The target is the phage XkdN-like protein from Clostridium, or possibly one domain of it.

Target sequence: MAIKIEDLLKNKGILDEKISEKTKELTIKSLKENGIGDGKIIIKSLDMDTIQSAIREAKGDMYKSSIIACYKGIIEPNLKDKKLHEGYGCKTNPHGIVNHFLDPSEVKAVSDEISALSGVGRDASEVIEEIKK

Starting nanobody, numbered sequentially along the chain: QVQLQESGGGLVQAGGSLRLSCAASGSITSNNVVGWYRQAPGKQREFVAISYSKGTYYAGSVKGRFTISRDNAKNTVYLQMNSLEPEDTAVYYCNVARGFKGYWGQGTQVTVSA

Predicted starting complex, target first:
């Protein structure tokens, strides 16, 4: 039976949560091995407008897009902290903080996790069940 | 959509060389991040090498022995593997990132005998 309007209204709480911002904890091996905060960071999902803006700002450079995605998507530690930018000398290029603690392979890995959390790049088969007749 | 096909794997003696190729069905430009990963039996897939806008980056265990390269005119990514060791035995996977979507090949087996 197809979804009815009453199903949407009845389940508003569940649907609001389904669409809400997601968060996830990651452990970065190199940071854990060096005793930096157990290597843990918290990432969040990004909306499509933010993702598209990152690509435009990067002028199509996918690694730079990944840097911007990490900057916007990592919520712990707070990469927007001015004390942090001052300490690493990146006040005029705040996105640069990402390269100070993540190597290129880690930038790619964290960016991929942010993309997955945001629902980007999922196959149709992961989200749509095949119709059987 | 981009489909990736790895080739060039095989059996080789320690100290030997192999060159892996990854043919892409779509265009690869200098803006794309391309890479090689590997998975040994019973282990998680691990990073080997990437090529990106600022150059290349290698896992410490392969630095100086492996070289990632690409021929964008042929939509192909390469991994030149020299001074191979038994510890390099794994299935090697090609990855191409276009936008925020990554594409993976099915892998090619590399086996290094003592």
């Amino acid at each position: 039976m197809a979804i009815k309007i009453e199903d949407l209204l009845k389940n508003k709480g569940i649907l609001d949560e389904k669409i809400s911002e997601k968060t996830k904890e990651l452990t970065i091996k190199s940071l854990k091995e060096n005793g930096i905060g157990d290597g843990k960071i918290i990432i969040k999902s990004l909306d499509m407008d933010t993702i598209q803006s990152a690509i435009r700002e990067a002028k199509g450079d996918m690694y730079k897009s990944s840097i911007i995605a990490c900057y916007k998507g990592i919520i712990e530690p707070n990469l927007k902290d001015k004390k942090l930018h001052e300490g690493y000398g990146c006040k005029t290029n705040p996105h640069g903080i990402v390269n100070h603690f993540l190597d290129p392979s880690e930038v790619k890995a964290v960016s991929d996790e942010i993309s997955a959390l945001s629902g980007v790049g999922r196959d149709a088969s992961e989200v749509i069940e095949e119709i059987k007749k | 959509q981009v489909q990736l096909q790895e080739s060039g794997g095989g059996l080789v003696q320690a100290g030997g060389s192999l060159r892996l190729s990854c043919a892409a069905s779509g265009s690869i430009t200098s803006n794309n991040v391309v890479g090689w990963y590997r998975q040994a039996p019973g282990k998680q897939r691990e990073f080997v090498a990437i090529s990106y806008s600022k150059g290349t980056y290698y896992a410490g265990s392969v630095k100086g022995r492996f070289t990632i390269s690409r021929d964008n005119a042929k939509n192909t990514v390469y991994l030149q593997m020299n001074s191979l060791e038994p510890e390099d035995t794994a299935v090697y996977y090609c990855n191409v990132a276009r936008g925020f979507k990554g594409y993976w090949g099915q892998g090619t087996q590399v086996t290094v005998s003592a």

Every structure and binding outcome described here was predicted by computer, and none was measured.

In round 1, with Y57L, the predicted affinity of the binder for the target fell sharply. Y57, in the binder's CDR2 loop, had hydrogen-bonded to target D103 and rested against D103, P104 and S105. The variant could not be placed on the target with confidence. Leucine has neither a hydroxyl for the aspartate nor a flat ring for the proline, and either loss may have mattered.

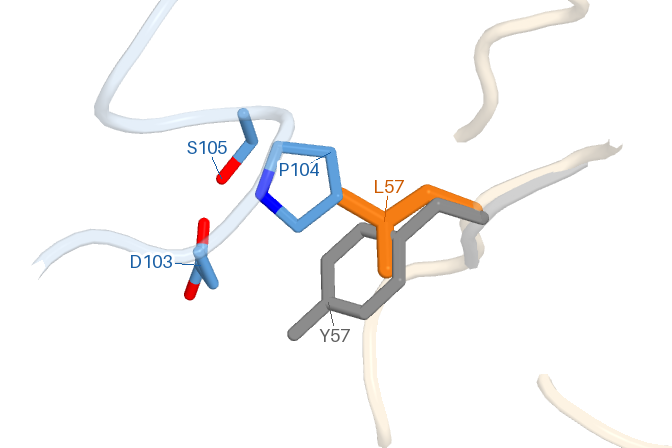
Y57L laid onto the earlier pose near target D103, P104 and S105, with the old side chain gray, the new one orange and the target's residues blue. These views use one predicted model apiece and draw its polar contacts as dashes; the text goes by what most predictions agree on, which may be fewer bonds.

In round 2, adding I50Y/S53G to the starting design was predicted to make binding much weaker. In CDR2, I50 had leaned on target P104 and S53 had hydrogen-bonded to target D61. No reliable binding geometry emerged. Tyrosine may have crowded the proline, and glycine gave up the serine hydroxyl, but the two effects could not be separated.

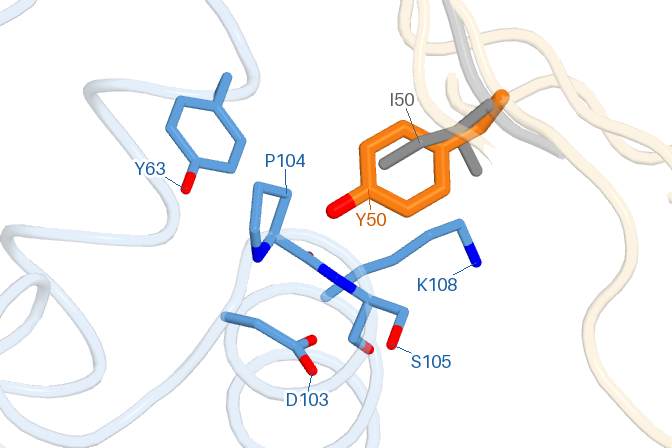
I50Y overlaid on the earlier pose, with target Y63, D103, P104, S105 and K108.

In round 3, the computed outcome of Y52H/N95P for engagement of the target was a large loss. Y52 of CDR2 had lain against target Y63 and P104, while N95, at the base of CDR3, had hydrogen-bonded to target K108. The variant's placement was uncertain. Histidine offers a smaller, more polar ring, while proline cannot make asparagine's side-chain bond and can distort a strand, so either could have been responsible.

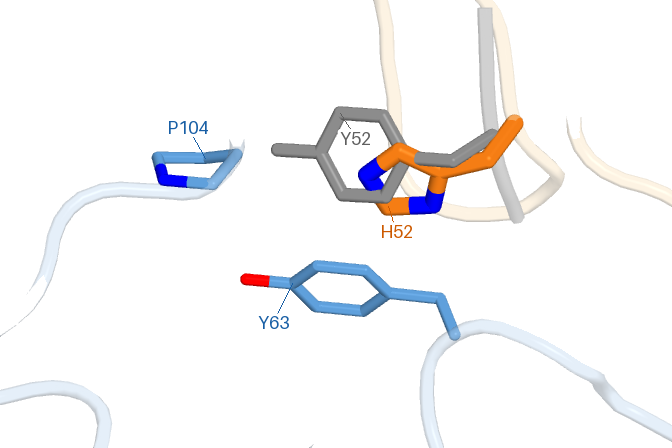
Y52H overlaid on the earlier pose, with target Y63 and P104.

With N31S/S53V in round 4, the modelled affinity fell. N31 of CDR1 had fitted against target G60 and D61, with a backbone-to-backbone hydrogen bond to M62. Serine could in principle keep that bond, but valine at binder position 53 had no hydroxyl to offer target D61. That was a plausible cause, though the pair gave no dependable pose in which to check it. The starting design remained the running best.

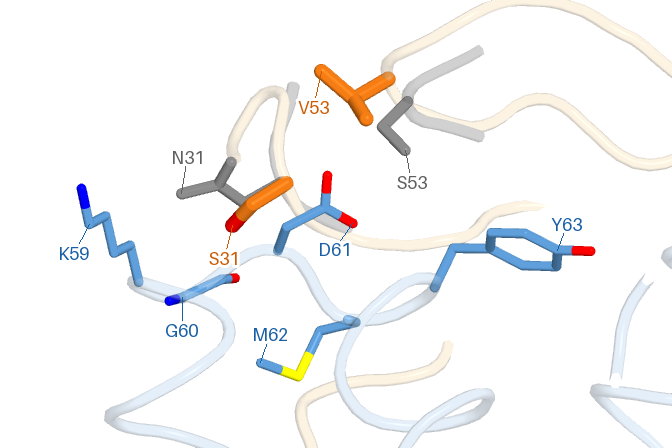
N31S/S53V overlaid on the earlier pose, with target residues K59 through Y63.

In round 5, adding V33I/K54G was predicted to make binding much tighter. In CDR1, I33 touched the same target residues as the valine had: M62, Y63 and K108. In CDR2, K54 had only grazed target N99, and glycine made no lasting contact. The extra carbon of isoleucine may have improved the fit, or glycine may have relaxed the loop, but the contacts did not settle which mattered. Both substitutions were carried forward in the new running best.

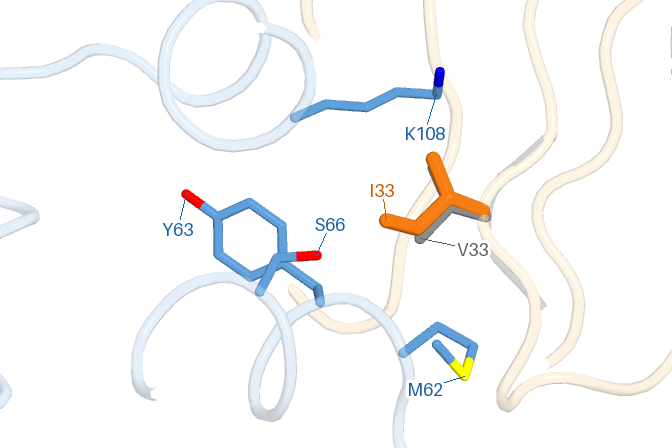
V33I beside target M62, Y63, S66 and K108.

In round 6, the predicted outcome of Y52F for engagement of the target was a large loss. Phenylalanine kept the ring that had met target Y63 and P104, yet the complex could no longer be modelled with confidence. Only a hydroxyl had been removed, and it had made no identified hydrogen bond to the target, so the contacts did not explain the drop.

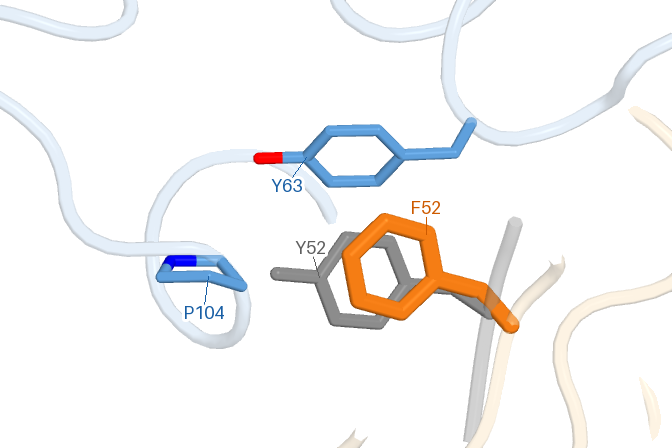
Y52F overlaid on the earlier pose, with target Y63 and P104.

With Y57D in round 7, the computed affinity fell steeply, and no convincing pose was found. Aspartate removed the ring that had covered target P104 and S105, and put a negative charge where tyrosine had bonded to the acidic D103. Repulsion may have contributed, but neutral leucine had also fared badly, suggesting that losing the tyrosine was damaging in itself.

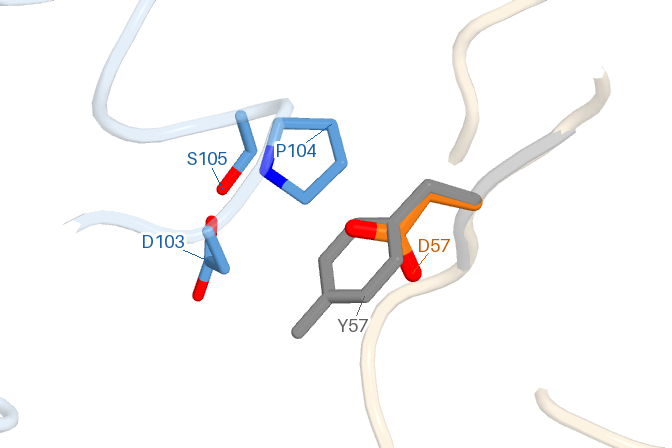
Y57D overlaid on the earlier pose, with target D103, P104 and S105.

In round 8, adding Y52L to the binder was expected to make binding far weaker. The variant had no well-defined position on the target. Leucine is hydrophobic but shorter and branched, so it may have matched target Y63 and P104 poorly. Shape could not be the whole explanation, since phenylalanine had done badly on the same background.

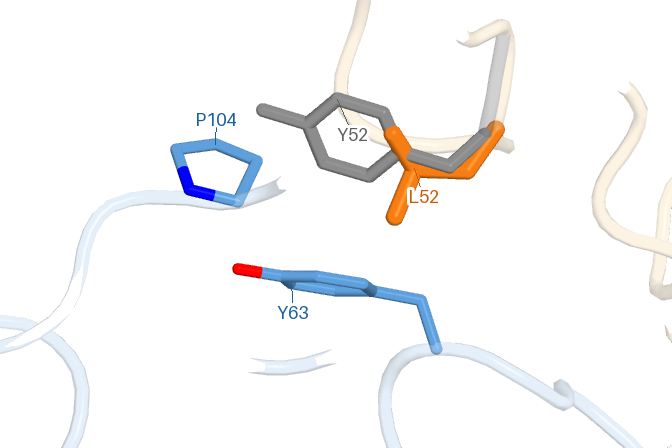
Y52L overlaid on the earlier pose, with target Y63 and P104.

In round 9, the modelled outcome of N32D for engagement of the target was a large improvement. This CDR1 residue only brushed target M62, both as asparagine and as aspartate, so direct contacts did not account for the gain. The new charge might have steadied the loop or suited the lysines on this face of the target, though no salt bridge from it appeared. N32D joined V33I/K54G in the running best.

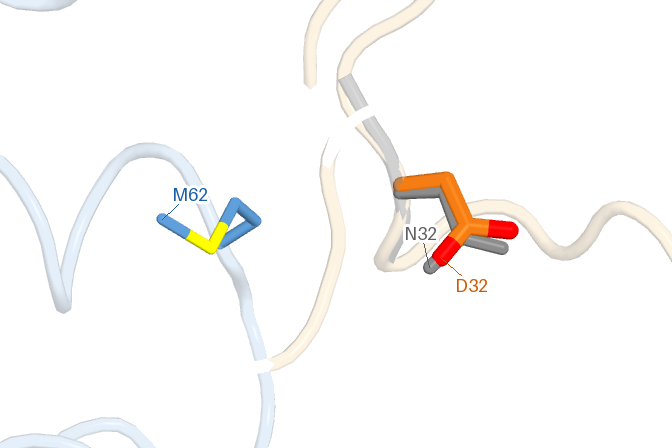
N32D beside target M62.

With I33V/K101I in round 10, the predicted affinity stayed about where it was. Valine restored the original residue at binder position 33 and still met target M62, Y63 and K108. In CDR3, K101 had lain against target G121, whereas isoleucine only skimmed V120 and G121. Unless the substitutions offset each other, neither the extra carbon at 33 nor the charge at 101 was critical on this background. The running best kept I33 and K101.

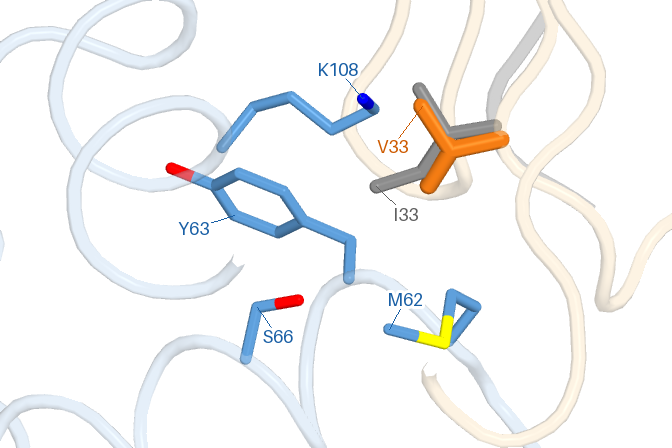
I33V beside target M62, Y63, S66 and K108.

In round 11, adding R98W/G99F was predicted to make binding weaker. In CDR3, R98 had lightly touched target M62, and G99 had grazed I55 and M62. The large rings found little to hold: W98 made no lasting contact and F99 merely brushed M62.

Elsewhere, binder K101 gained a hydrogen bond to the backbone of target G121 and a salt bridge with D123. However, binder F100 lost its packing against target M62, and framework Y37 lost a hydrogen bond to target K108. The added bulk, or the loss of a flexible glycine, probably shifted the loop at a cost that the new bonds did not repay.

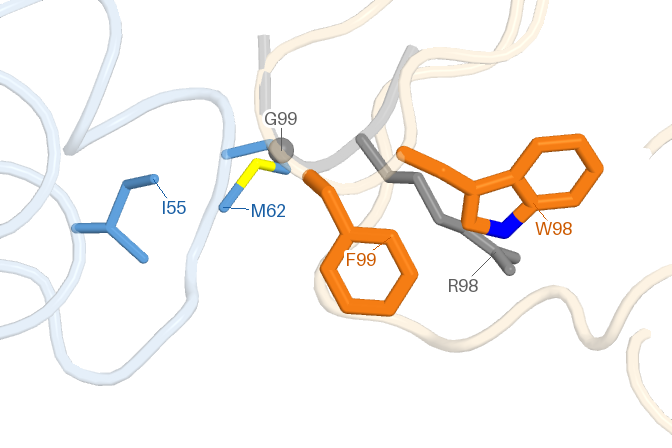
R98W/G99F beside target I55 and M62.

In round 12, the computed outcome of Y52F/A97N for engagement of the target was essentially no change. F52 lay against target Y63 and P104 as tyrosine had. In CDR3, A97 had only just reached target M62 and K108, whereas asparagine pressed against K108 and hydrogen-bonded to D112. The contrast with round 6 suggested that the hydroxyl at binder position 52 was dispensable in some settings, perhaps because A97N or the inherited N32D compensated. The pair was not kept.

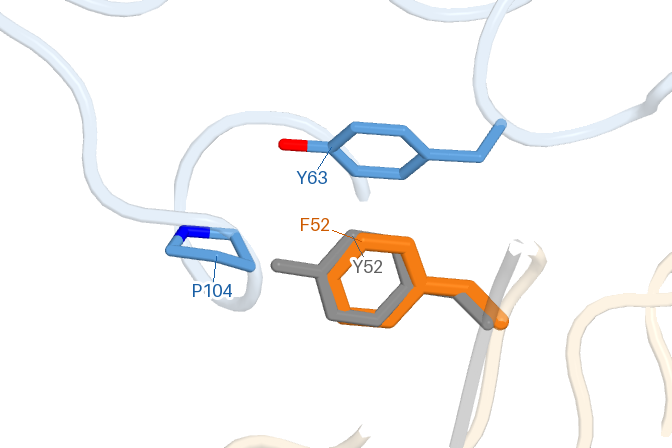
Y52F beside target Y63 and P104.

With G102N in round 13, the predicted affinity rose. The CDR3 glycine had made no persistent contact, while asparagine hydrogen-bonded to both K108 and D112 of the target. An amide can accept a bond from lysine and donate one to aspartate, which suits two opposite charges a helical turn apart. Those bonds apparently outweighed the loss of the one between binder Y37 and target K108. G102N was added to the running best.

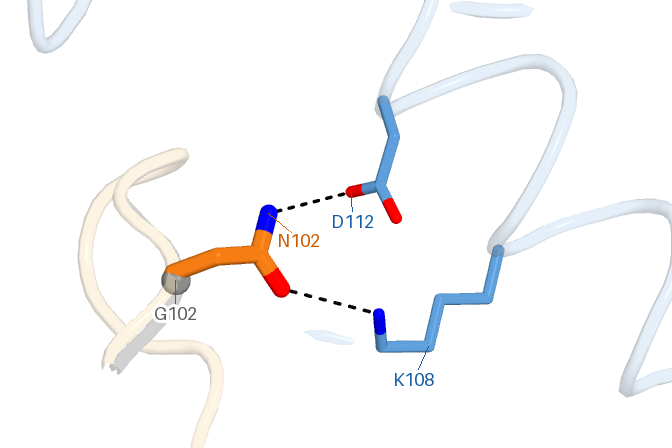
G102N beside target K108 and D112.

In round 14, adding S53L to the binder was expected to make binding much weaker, and the variant found no trustworthy pose. Leucine replaced the hydroxyl that had bonded to target D61 with a larger, nonpolar group. This isolated a position previously changed only in pairs. Designs with glycine, valine and leucine there had all lost ground, consistent with a need for the serine's hydrogen bond.

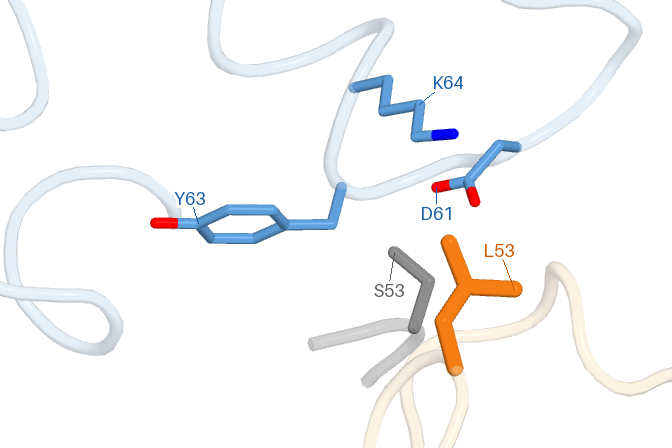
S53L overlaid on the earlier pose, with target D61, Y63 and K64.

In round 15, the modelled outcome of Y52R for engagement of the target was a large loss. Arginine put a long, flexible, charged side chain where a ring had rested on target Y63 and P104, and the binder's placement became uncertain. The charge may have suited this largely nonpolar patch poorly, with target K64 also nearby.

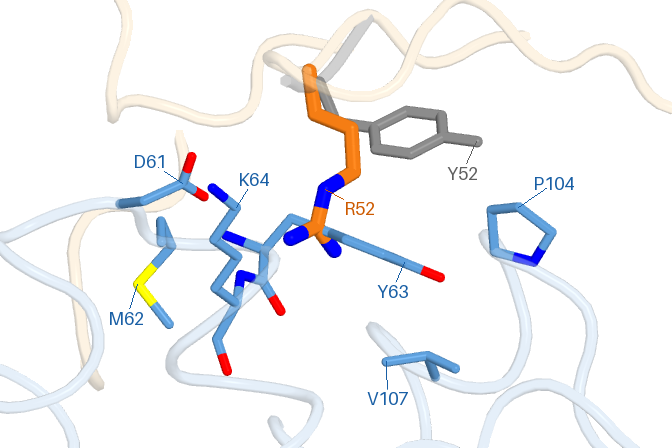
Y52R overlaid on the earlier pose, with target D61, M62, Y63, K64, P104 and V107.

With A97Y in round 16, the computed affinity stayed roughly level. Where alanine had hardly reached the target, tyrosine lay against M62, K108 and D112, and hydrogen-bonded to S111 and the backbone of D112. Binder F100 gained packing and a backbone hydrogen bond with target S115, but lost contact with A54. The cost of burying polar groups or adjusting the loop may have cancelled the benefit of the richer contacts. The running best retained alanine.

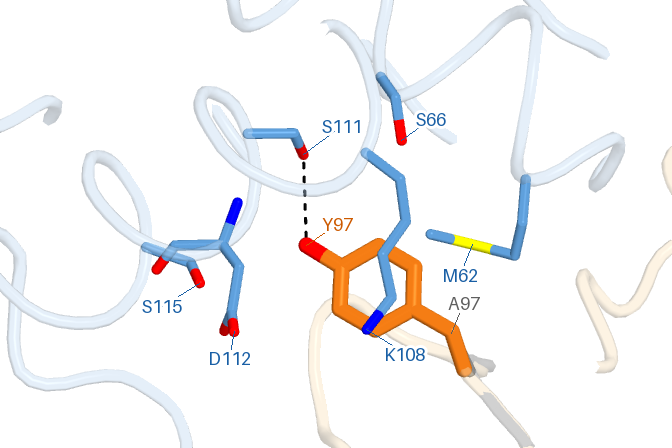
A97Y beside target M62, S66, K108, S111, D112 and S115.

In round 17, adding K101Y was predicted to make binding no different to any clear degree. In the running best, K101 only skimmed target V120 and G121, and tyrosine settled more fully against both. Together with the isoleucine result, this suggested that the position sat at a tolerant edge of the interface. The substitution was not carried forward.

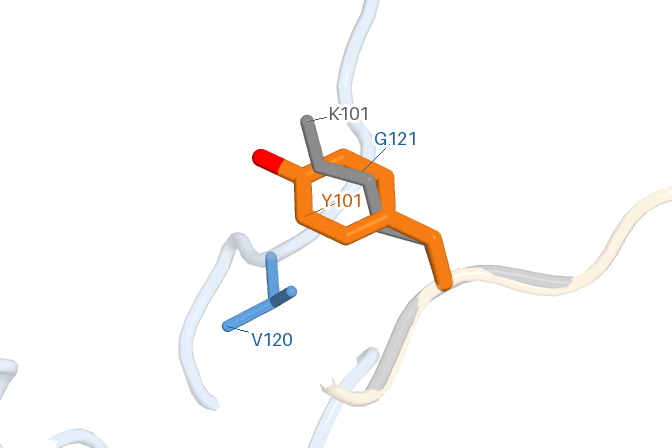
K101Y beside target V120 and G121.

The best design overall combined N32D, V33I, K54G and G102N. It was predicted to bind far better than the starting nanobody, with a confidently modelled interface.

Final sequence: QVQLQESGGGLVQAGGSLRLSCAASGSITSNDIVGWYRQAPGKQREFVAISYSGGTYYAGSVKGRFTISRDNAKNTVYLQMNSLEPEDTAVYYCNVARGFKNYWGQGTQVTVSA

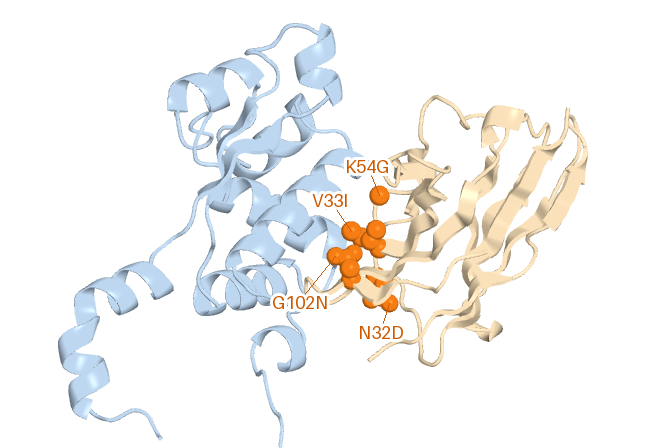
The whole final complex, with the target pale blue, the binder pale orange and the side chains that differ from the start as orange spheres.

Against this target, the predictions favored preserving the contacts of CDR2: a tyrosine at binder position 57 for target D103, P104 and S105, a serine at 53 for D61, and an aromatic ring at 52 for Y63 and P104. Tyrosine was the safest ring, since phenylalanine was tolerated in only one setting. They also favored an amide at 102 to bridge target K108 and D112, aspartate at 32, and the pairing of isoleucine at 33 with glycine at 54, although contacts explained only the first of these gains.

The modelled interface further relied on binder N31 against the target's G60 to M62 stretch, F47 on S105, I50 on P104, N95 bonded to K108, and the ring of F100 against I51, A54, I55, M62, S65 and A69. None of these binder residues was changed alone, so the case for keeping them rested mainly on structure.

The predictions argued against leucine or charged residues at binder positions 52 and 57, nonpolar replacements at 53, and a pair of bulky rings at 98 and 99. Positions 97 and 101 accepted larger side chains, but their extra contacts brought no clear gain in predicted binding.